Designing a minibinder against a YgiT-type zinc finger protein

The target is a bacterial YgiT-type zinc finger domain-containing protein, or possibly one domain of it. Its binding site spans loops, strands and a helical surface. Every structure and outcome here reflects how a structure prediction model sees the interface, and none was measured in a lab.

Target sequence: MDRLADTEGRIAMKRCYFCKGEIVTKEIRHIHQWGDKIILFEGIPAEVCRQCGEVYFAPDIVEAMDKGTMQAEKAKESVKIPVISYRELVKT

Starting 86-residue minibinder: QPYPNPVLAELARRGYRIERIADDRLRITNRRGRSLDIVFESAAALRALFSPKAEPGLLVRGRLVDPDDPDAIIYLTPSGFAFLKQ

Structure prediction before any mutation:
Amino acid sequence: MDRLADTEGRIAMKRCYFCKGEIVTKEIRHIHQWGDKIILFEGIPAEVCRQCGEVYFAPDIVEAMDKGTMQAEKAKESVKIPVISYRELVKT
Amino acid sequence: QPYPNPVLAELARRGYRIERIADDRLRITNRRGRSLDIVFESAAALRALFSPKAEPGLLVRGRLVDPDDPDAIIYLTPSGFAFLKQ
């Protein structure tokens, strides 16, 4: 696999560290769970293995997500996440 | 609970198997049965990840054993893996 430099100067991964598959760089939606909170991050730059789906982040991206998690009450948007108990699934 | 460290607990929750294979080495195996090995700067650094009394680091740093990227640095976080050479 040829080495690719992204527009931000970060060194792209050559191959997946688990399976050696092709890595693609893209922005993803990332669901993070922390304690009893669920946080949806949008537009997160990540390297994703096309073969196994493993996701890799640069350290500064993870640090930004950790800071955003600590400040989750300041989020400008929220979404509703349905909650369905197993008991509801098996009602007749 | 099997892991007092929240980083290891989150990895286990996501389906990774975590094995201490030496005093300073950790093996992480994904759902497809593929593994990577991480060498920590010291045995004490690795022991801290399994200690219920240590303040858990939210960013744990180690070096990958990978012939295709021998200087690769891995960071373990509750948010996920950060696998980049700095």
């Amino acid at each position: 696999m040829d080495r690719l430099a992204d527009t931000e100067g970060r060194i792209a991964m050559k191959r997946c560290y688990f399976c050696k598959g092709e890595i693609v760089t893209k922005e993803i939606r990332h669901i993070h769970q922390w304690g009893d909170k669920i946080i949806l991050f949008e537009g997160i730059p990540a390297e994703v293995c096309r073969q196994c789906g493993e996701v890799y982040f640069a350290p500064d991206i993870v640090e930004a997500m950790d800071k955003g998690t600590m400040q989750a009450e300041k989020a400008k948007e929220s979404v509703k996440i349905p909650v369905i108990s197993y008991r509801e699934l098996v009602k007749t | 609970q099997p892991y007092p460290n929240p980083v290891l607990a989150e990895l286990a929750r996501r389906g990774y198997r975590i094995e201490r294979i030496a005093d300073d080495r950790l093996r992480i195996t994904n759902r497809r049965g593929r593994s990577l090995d991480i060498v920590f700067e010291s045995a004490a650094a690795l022991r801290a990840l399994f200690s219920p009394k240590a303040e858990p680091g939210l960013l744990v740093r180690g070096r990958l054993v990978d012939p295709d990227d021998p200087d690769a640095i891995i960071y373990l976080t509750p948010s996920g893996f950060a696998f980049l050479k700095q």

At the start, binder residues including Y16, I28, L36 and L64 surround the target's loop residues Y17 and F18. Binder F81 and F83 form backbone hydrogen bonds with target F57, while the loop before them reaches target H30, V62 and D66. Each variant changes the best binder so far, called the incumbent.

What happens with L36R + L64V + F83W, all in strands? The ranking stays about level. Binder R36 hydrogen-bonds to the backbone of target Y17 and F18, V64 still touches target Y17, and W83 spreads onto target R10, A12 and M13. Binder D69, however, loses target Y17, so gains and losses may cancel.

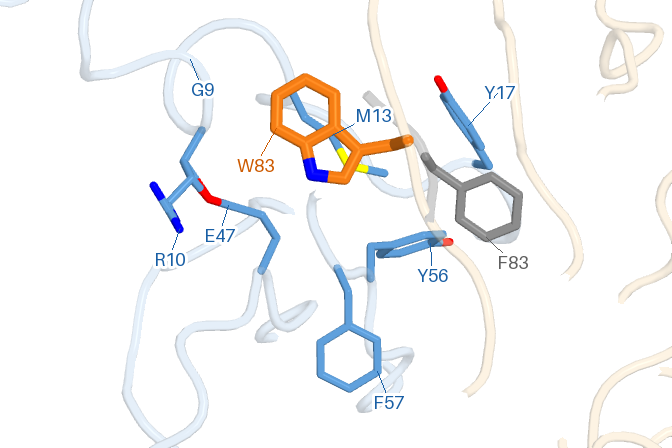
F83W, with the old side chain gray, the new one orange, and target residues including R10, M13 and Y56 blue. Only one of the repeated predictions is pictured each time, with dashes for its possible hydrogen bonds; some don't hold up in repeat predictions, and the text doesn't count them.

How does L36Y fare alone, in the third strand? It ranks lower. Tyrosine meets target Y17 and F18 as leucine does, but binder F81 loses its backbone hydrogen bond to target F57. The bulkier ring may shift how the binder sits.

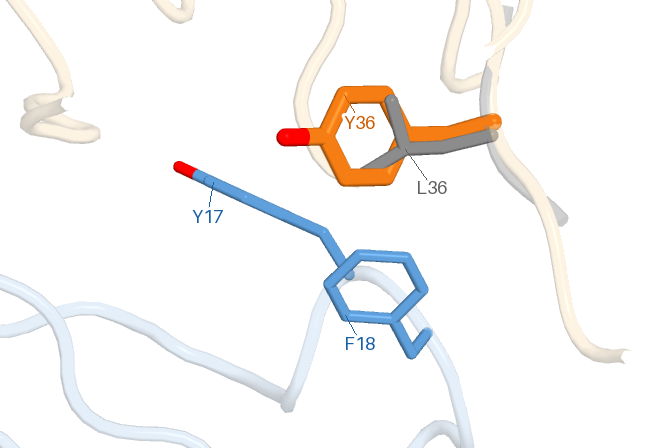
L36Y beside target Y17 and F18.

What does F81S do in the sixth strand? Computed binding is essentially unchanged. Serine gives up both the packing on target F18 and the backbone bond to target F57, which it only grazes. The contacts do not explain this tolerance, and the starting design remains the incumbent.

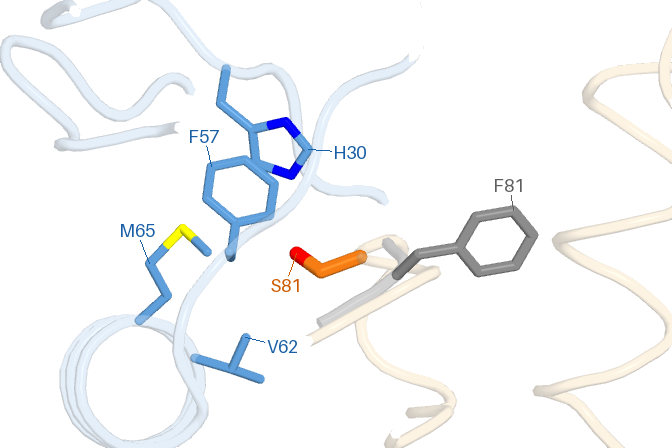
F81S near target H30, F57, V62 and M65, with the old binder laid onto the new pose.

Where does S79Q, in the loop before that strand, place the design? It ranks higher and becomes the incumbent. Glutamine keeps serine's hydrogen bonds to target H30 and D66, bonds further with H30 and H32, and lies against target H32, V62 and M65. The longer side chain seems to fill space that serine leaves open.

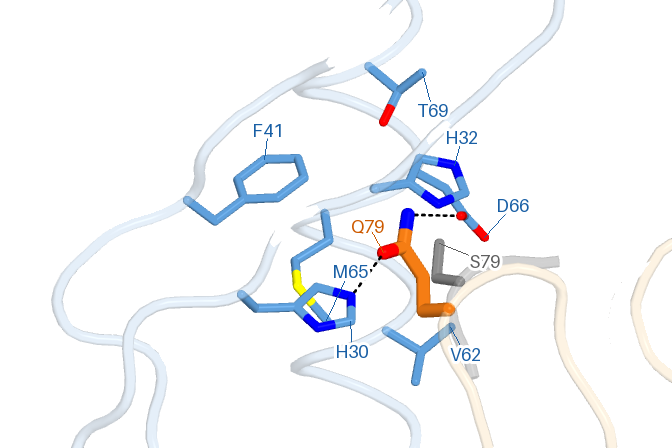
S79Q among target H30, H32, V62, M65 and D66.

What comes of the strand changes S35F + L36Q + A82E? The variant is predicted to bind far more weakly, and it cannot be placed reliably on the target. In the incumbent, L36 rests on target Y17 and F18, while S35 and A82 make only glancing contact. Losing the leucine or putting a charge near target P59 and V62 could be costly, but the effects cannot be separated.

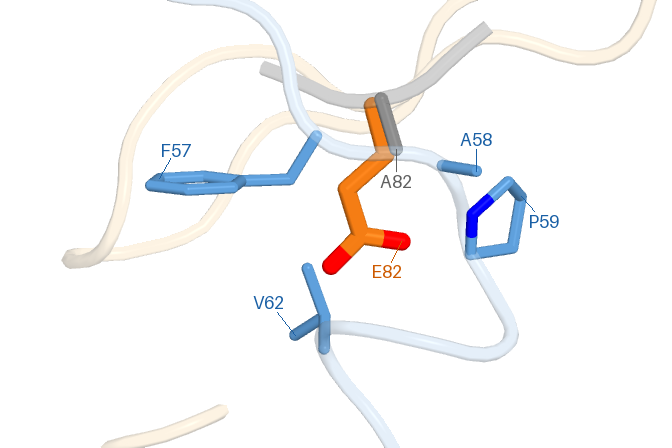
A82E with target F57, A58, P59 and V62.

How about R34Q + A45R + K85R, in a strand, a helix and the terminal loop? Computed binding goes up, and all three are carried forward. Binder Q34 keeps arginine's contacts with target F18 and C19, and R45 has no lasting partner. Unlike the lysine it replaces, R85 settles against target I11 and hydrogen-bonds to the backbone of target A12, despite the like charge of target K14 nearby. That may outweigh losses such as the salt bridge from binder D68 to target K20.

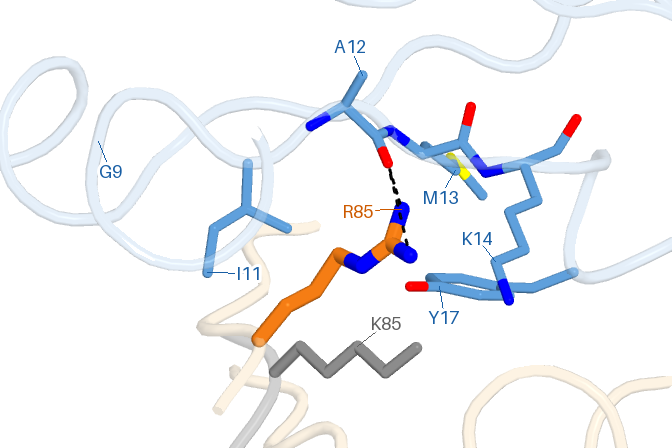
K85R near target I11, A12, M13 and K14.

What follows from R32V + L36E + F83E, in a loop and two strands? The design ranks far worse, with no dependable bound arrangement. Beforehand, binder R32 touches target C52, L36 covers target Y17 and F18, and F83 lies among target M13, Y17, E47 and Y56. Carboxylates probably suit these largely nonpolar surfaces poorly, especially beside the acidic E47, though no single change can be blamed.

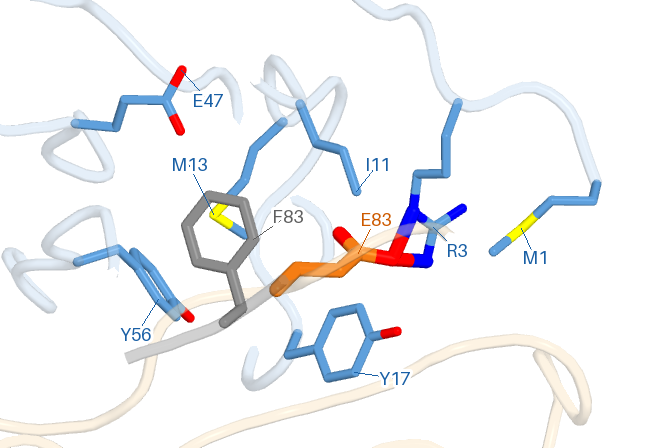
F83E with target M13, Y17, E47 and Y56.

Does Q34V, in the third strand, alter the ranking? It ranks lower. Valine retains target F18 but loses C19, while binder I28 and E10 lose target F18 and W34, respectively. A short, branched side chain may lack the necessary reach.

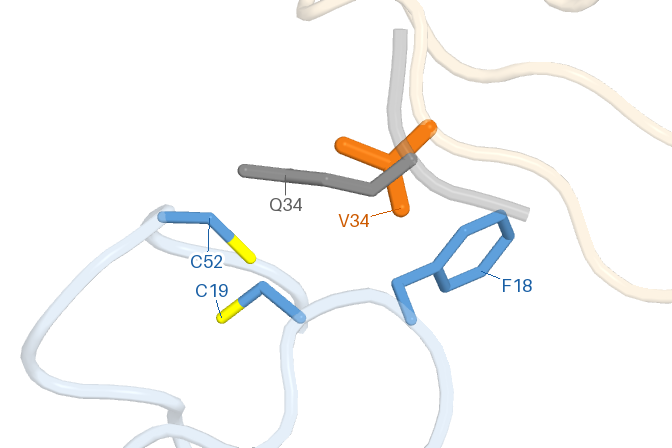
Q34V beside target F18, C19 and C52.

And Q34R, which restores the original residue? It ranks about the same, so Q34 stays. Both side chains reach target F18 and C19. The earlier joint gain therefore probably comes from A45R or K85R, and the contacts point toward K85R.

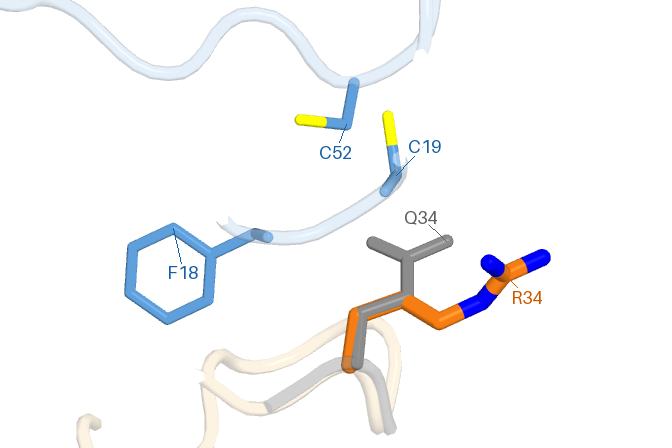
Q34R beside target F18, C19 and C52.

What is the effect of the loop change Q79F? The variant is predicted to bind more tightly and takes over as incumbent. Glutamine's side-chain hydrogen bonds disappear, but the ring lies against target H32, V62, M65 and D66, and a backbone bond to target H30 returns. Across serine, glutamine and phenylalanine, filling this pocket appears to matter more than polar bonding.

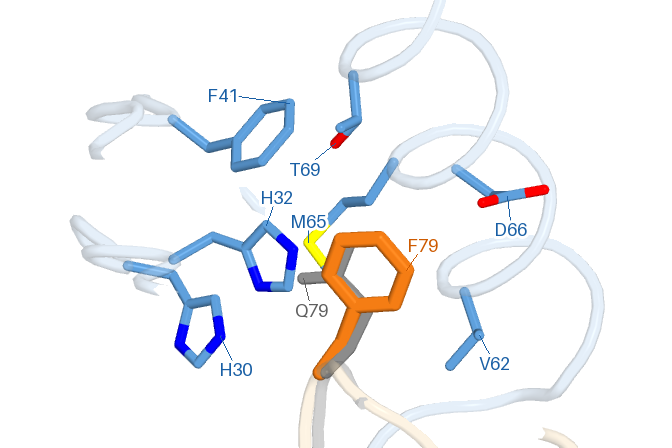
Q79F among target H30, H32, V62, M65 and D66.

How does L36R + G57R + F79Q, in a strand and two loops, compare? Computed binding goes down sharply. Binder R36 again bonds to the backbone of target Y17 and F18, but now sits near the positive target K20, while R57 makes no stable contact. Undoing the gain at position 79 likely explains part of the drop, and charge repulsion may add to it.

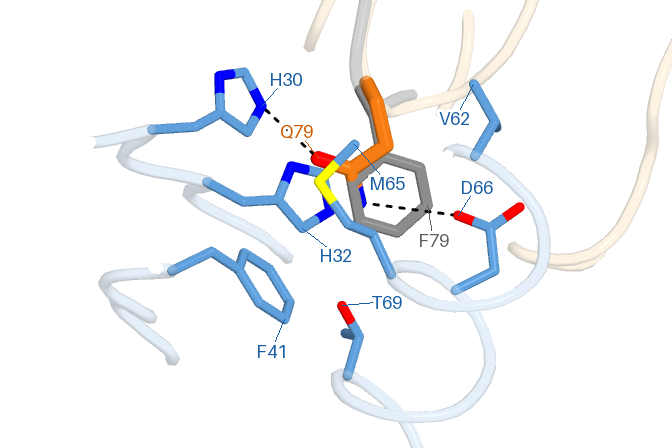
F79Q among target H30, H32, V62, M65 and D66.

Does removing a loop charge with D69N matter? The ranking hardly moves, and the incumbent stays. Asparagine still leans on target Y17 but lacks aspartate's hydrogen bond to it, suggesting that this bond contributes little.

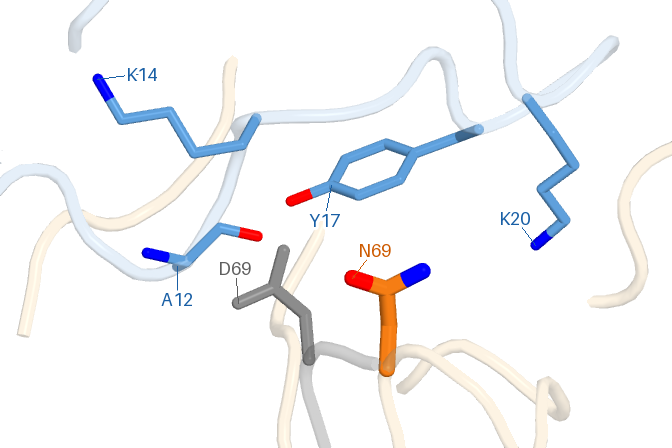
D69N near target K14, Y17 and K20.

What of L36F + D69E + A82I, which enlarges two strand residues and a loop residue? It ranks worse. Binder F36 keeps target Y17 and F18, E69 loses the hydrogen bond to target Y17, and I82 gains target P59 and V62. Meanwhile, binder T77 loses target V62, and F83 loses its backbone bond to target F57. The added bulk may displace neighbouring contacts.

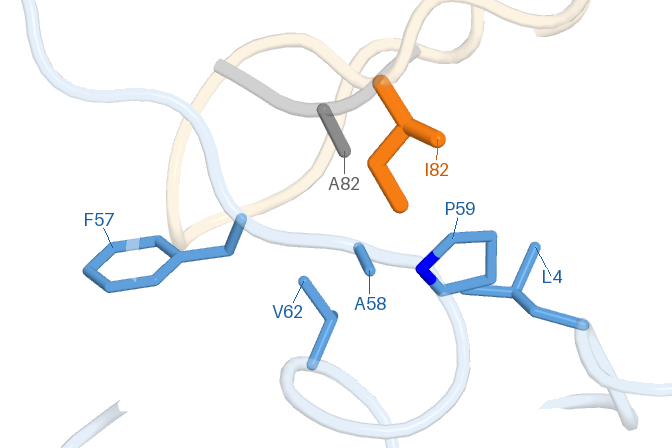
A82I beside target F57, A58, P59 and V62.

How do the loop and strand changes R32N + P78E + F81Y turn out? The design ranks far lower. Binder N32 nearly lets go of target C52, and E78 trades proline's contact with target W34 for H32, close to the negative target D66. Although Y81 adds target Y56, binder P6 and E10 also lose target W34. Repulsion and an uncovered tryptophan are plausible causes.

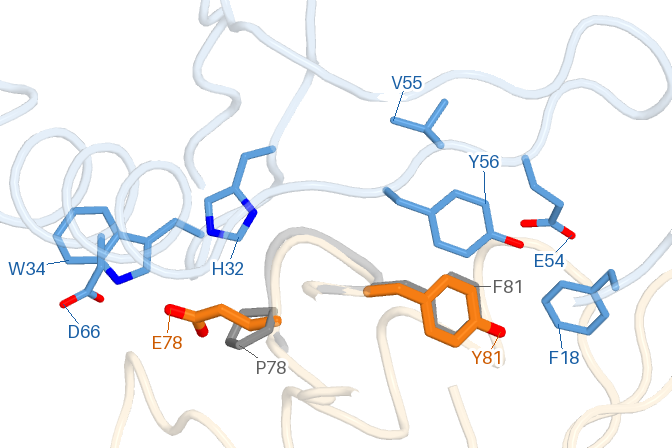
F81Y and P78E with target F18, H32, W34, Y56 and D66.

What does L64F bring to the fourth strand? It is predicted to bind more weakly. Both residues touch target Y17, so the contacts offer no clear reason, though the rigid ring may fit less comfortably.

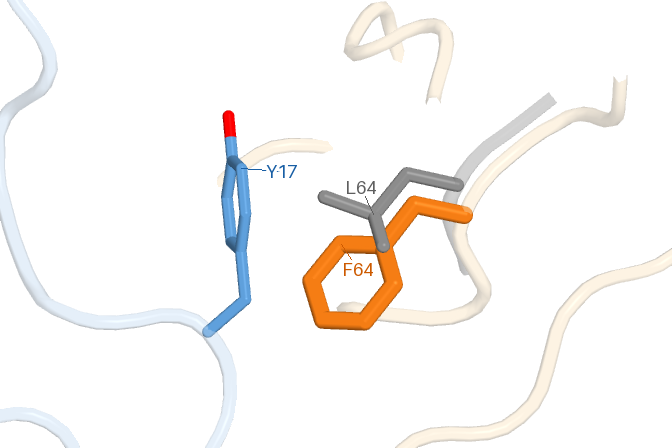
L64F beside target Y17.

Where does Q34K + F81Y + R85L, in two strands and the terminal loop, land? It ranks far worse. Binder K34 loses target C19, Y81 adds target Y56, and L85 keeps target I11 and A12 without a like charge near K14. Binder E10 also loses target W34. These modest shifts do not readily explain so large a fall.

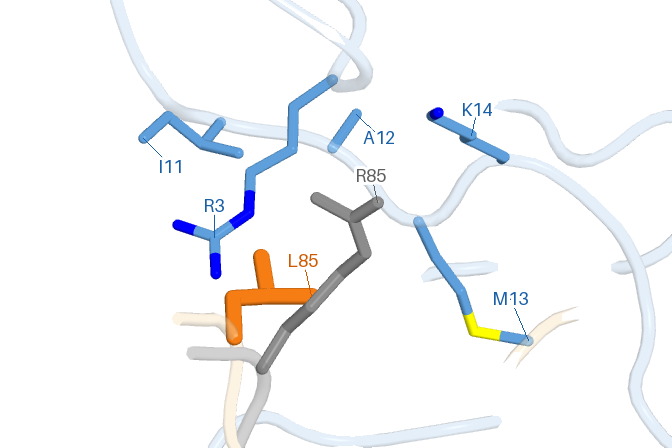
R85L near target I11, A12, M13 and K14.

The best design overall carries R34Q + A45R + S79F + K85R. It ranks far higher than the start, and its interface is predicted with confidence.

Final sequence: QPYPNPVLAELARRGYRIERIADDRLRITNRRGQSLDIVFESAARLRALFSPKAEPGLLVRGRLVDPDDPDAIIYLTPFGFAFLRQ

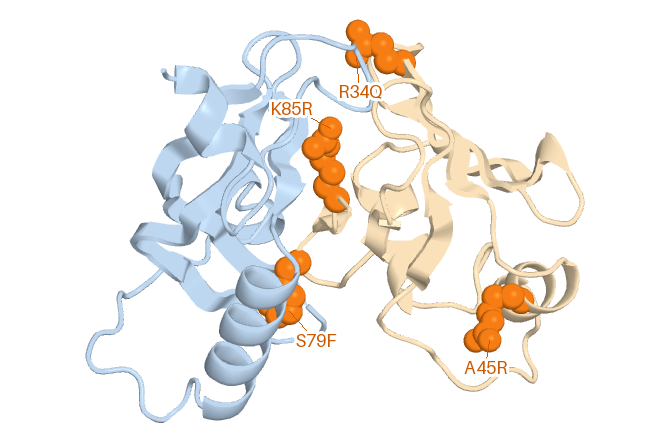
The final complex, with the target pale blue, the binder pale orange, and side chains that differ from the start as orange spheres.

Against this target, the predictions most clearly favor a large nonpolar side chain, here phenylalanine, at binder position 79, between target H32, V62 and M65. Around target Y17 and F18, they prefer leucine to the aromatic rings tried at binder positions 36 and 64. Binder position 34 does best with glutamine or arginine, which reach target C19. With less direct support, they favor an aromatic residue at binder position 83, backbone-paired with target F57, along with binder P78 against target W34 and binder R85 beside target I11 and A12. The ring of binder F81 and the charge of binder D69 appear dispensable, although both combinations containing F81Y rank far lower.

The predictions argue against extra bulk at binder positions 36 and 64 and against valine at 34. On the evidence of combined changes only, they also disfavor acidic residues at binder positions 36, 78, 82 and 83, where the target offers mostly nonpolar surface or a negative charge of its own.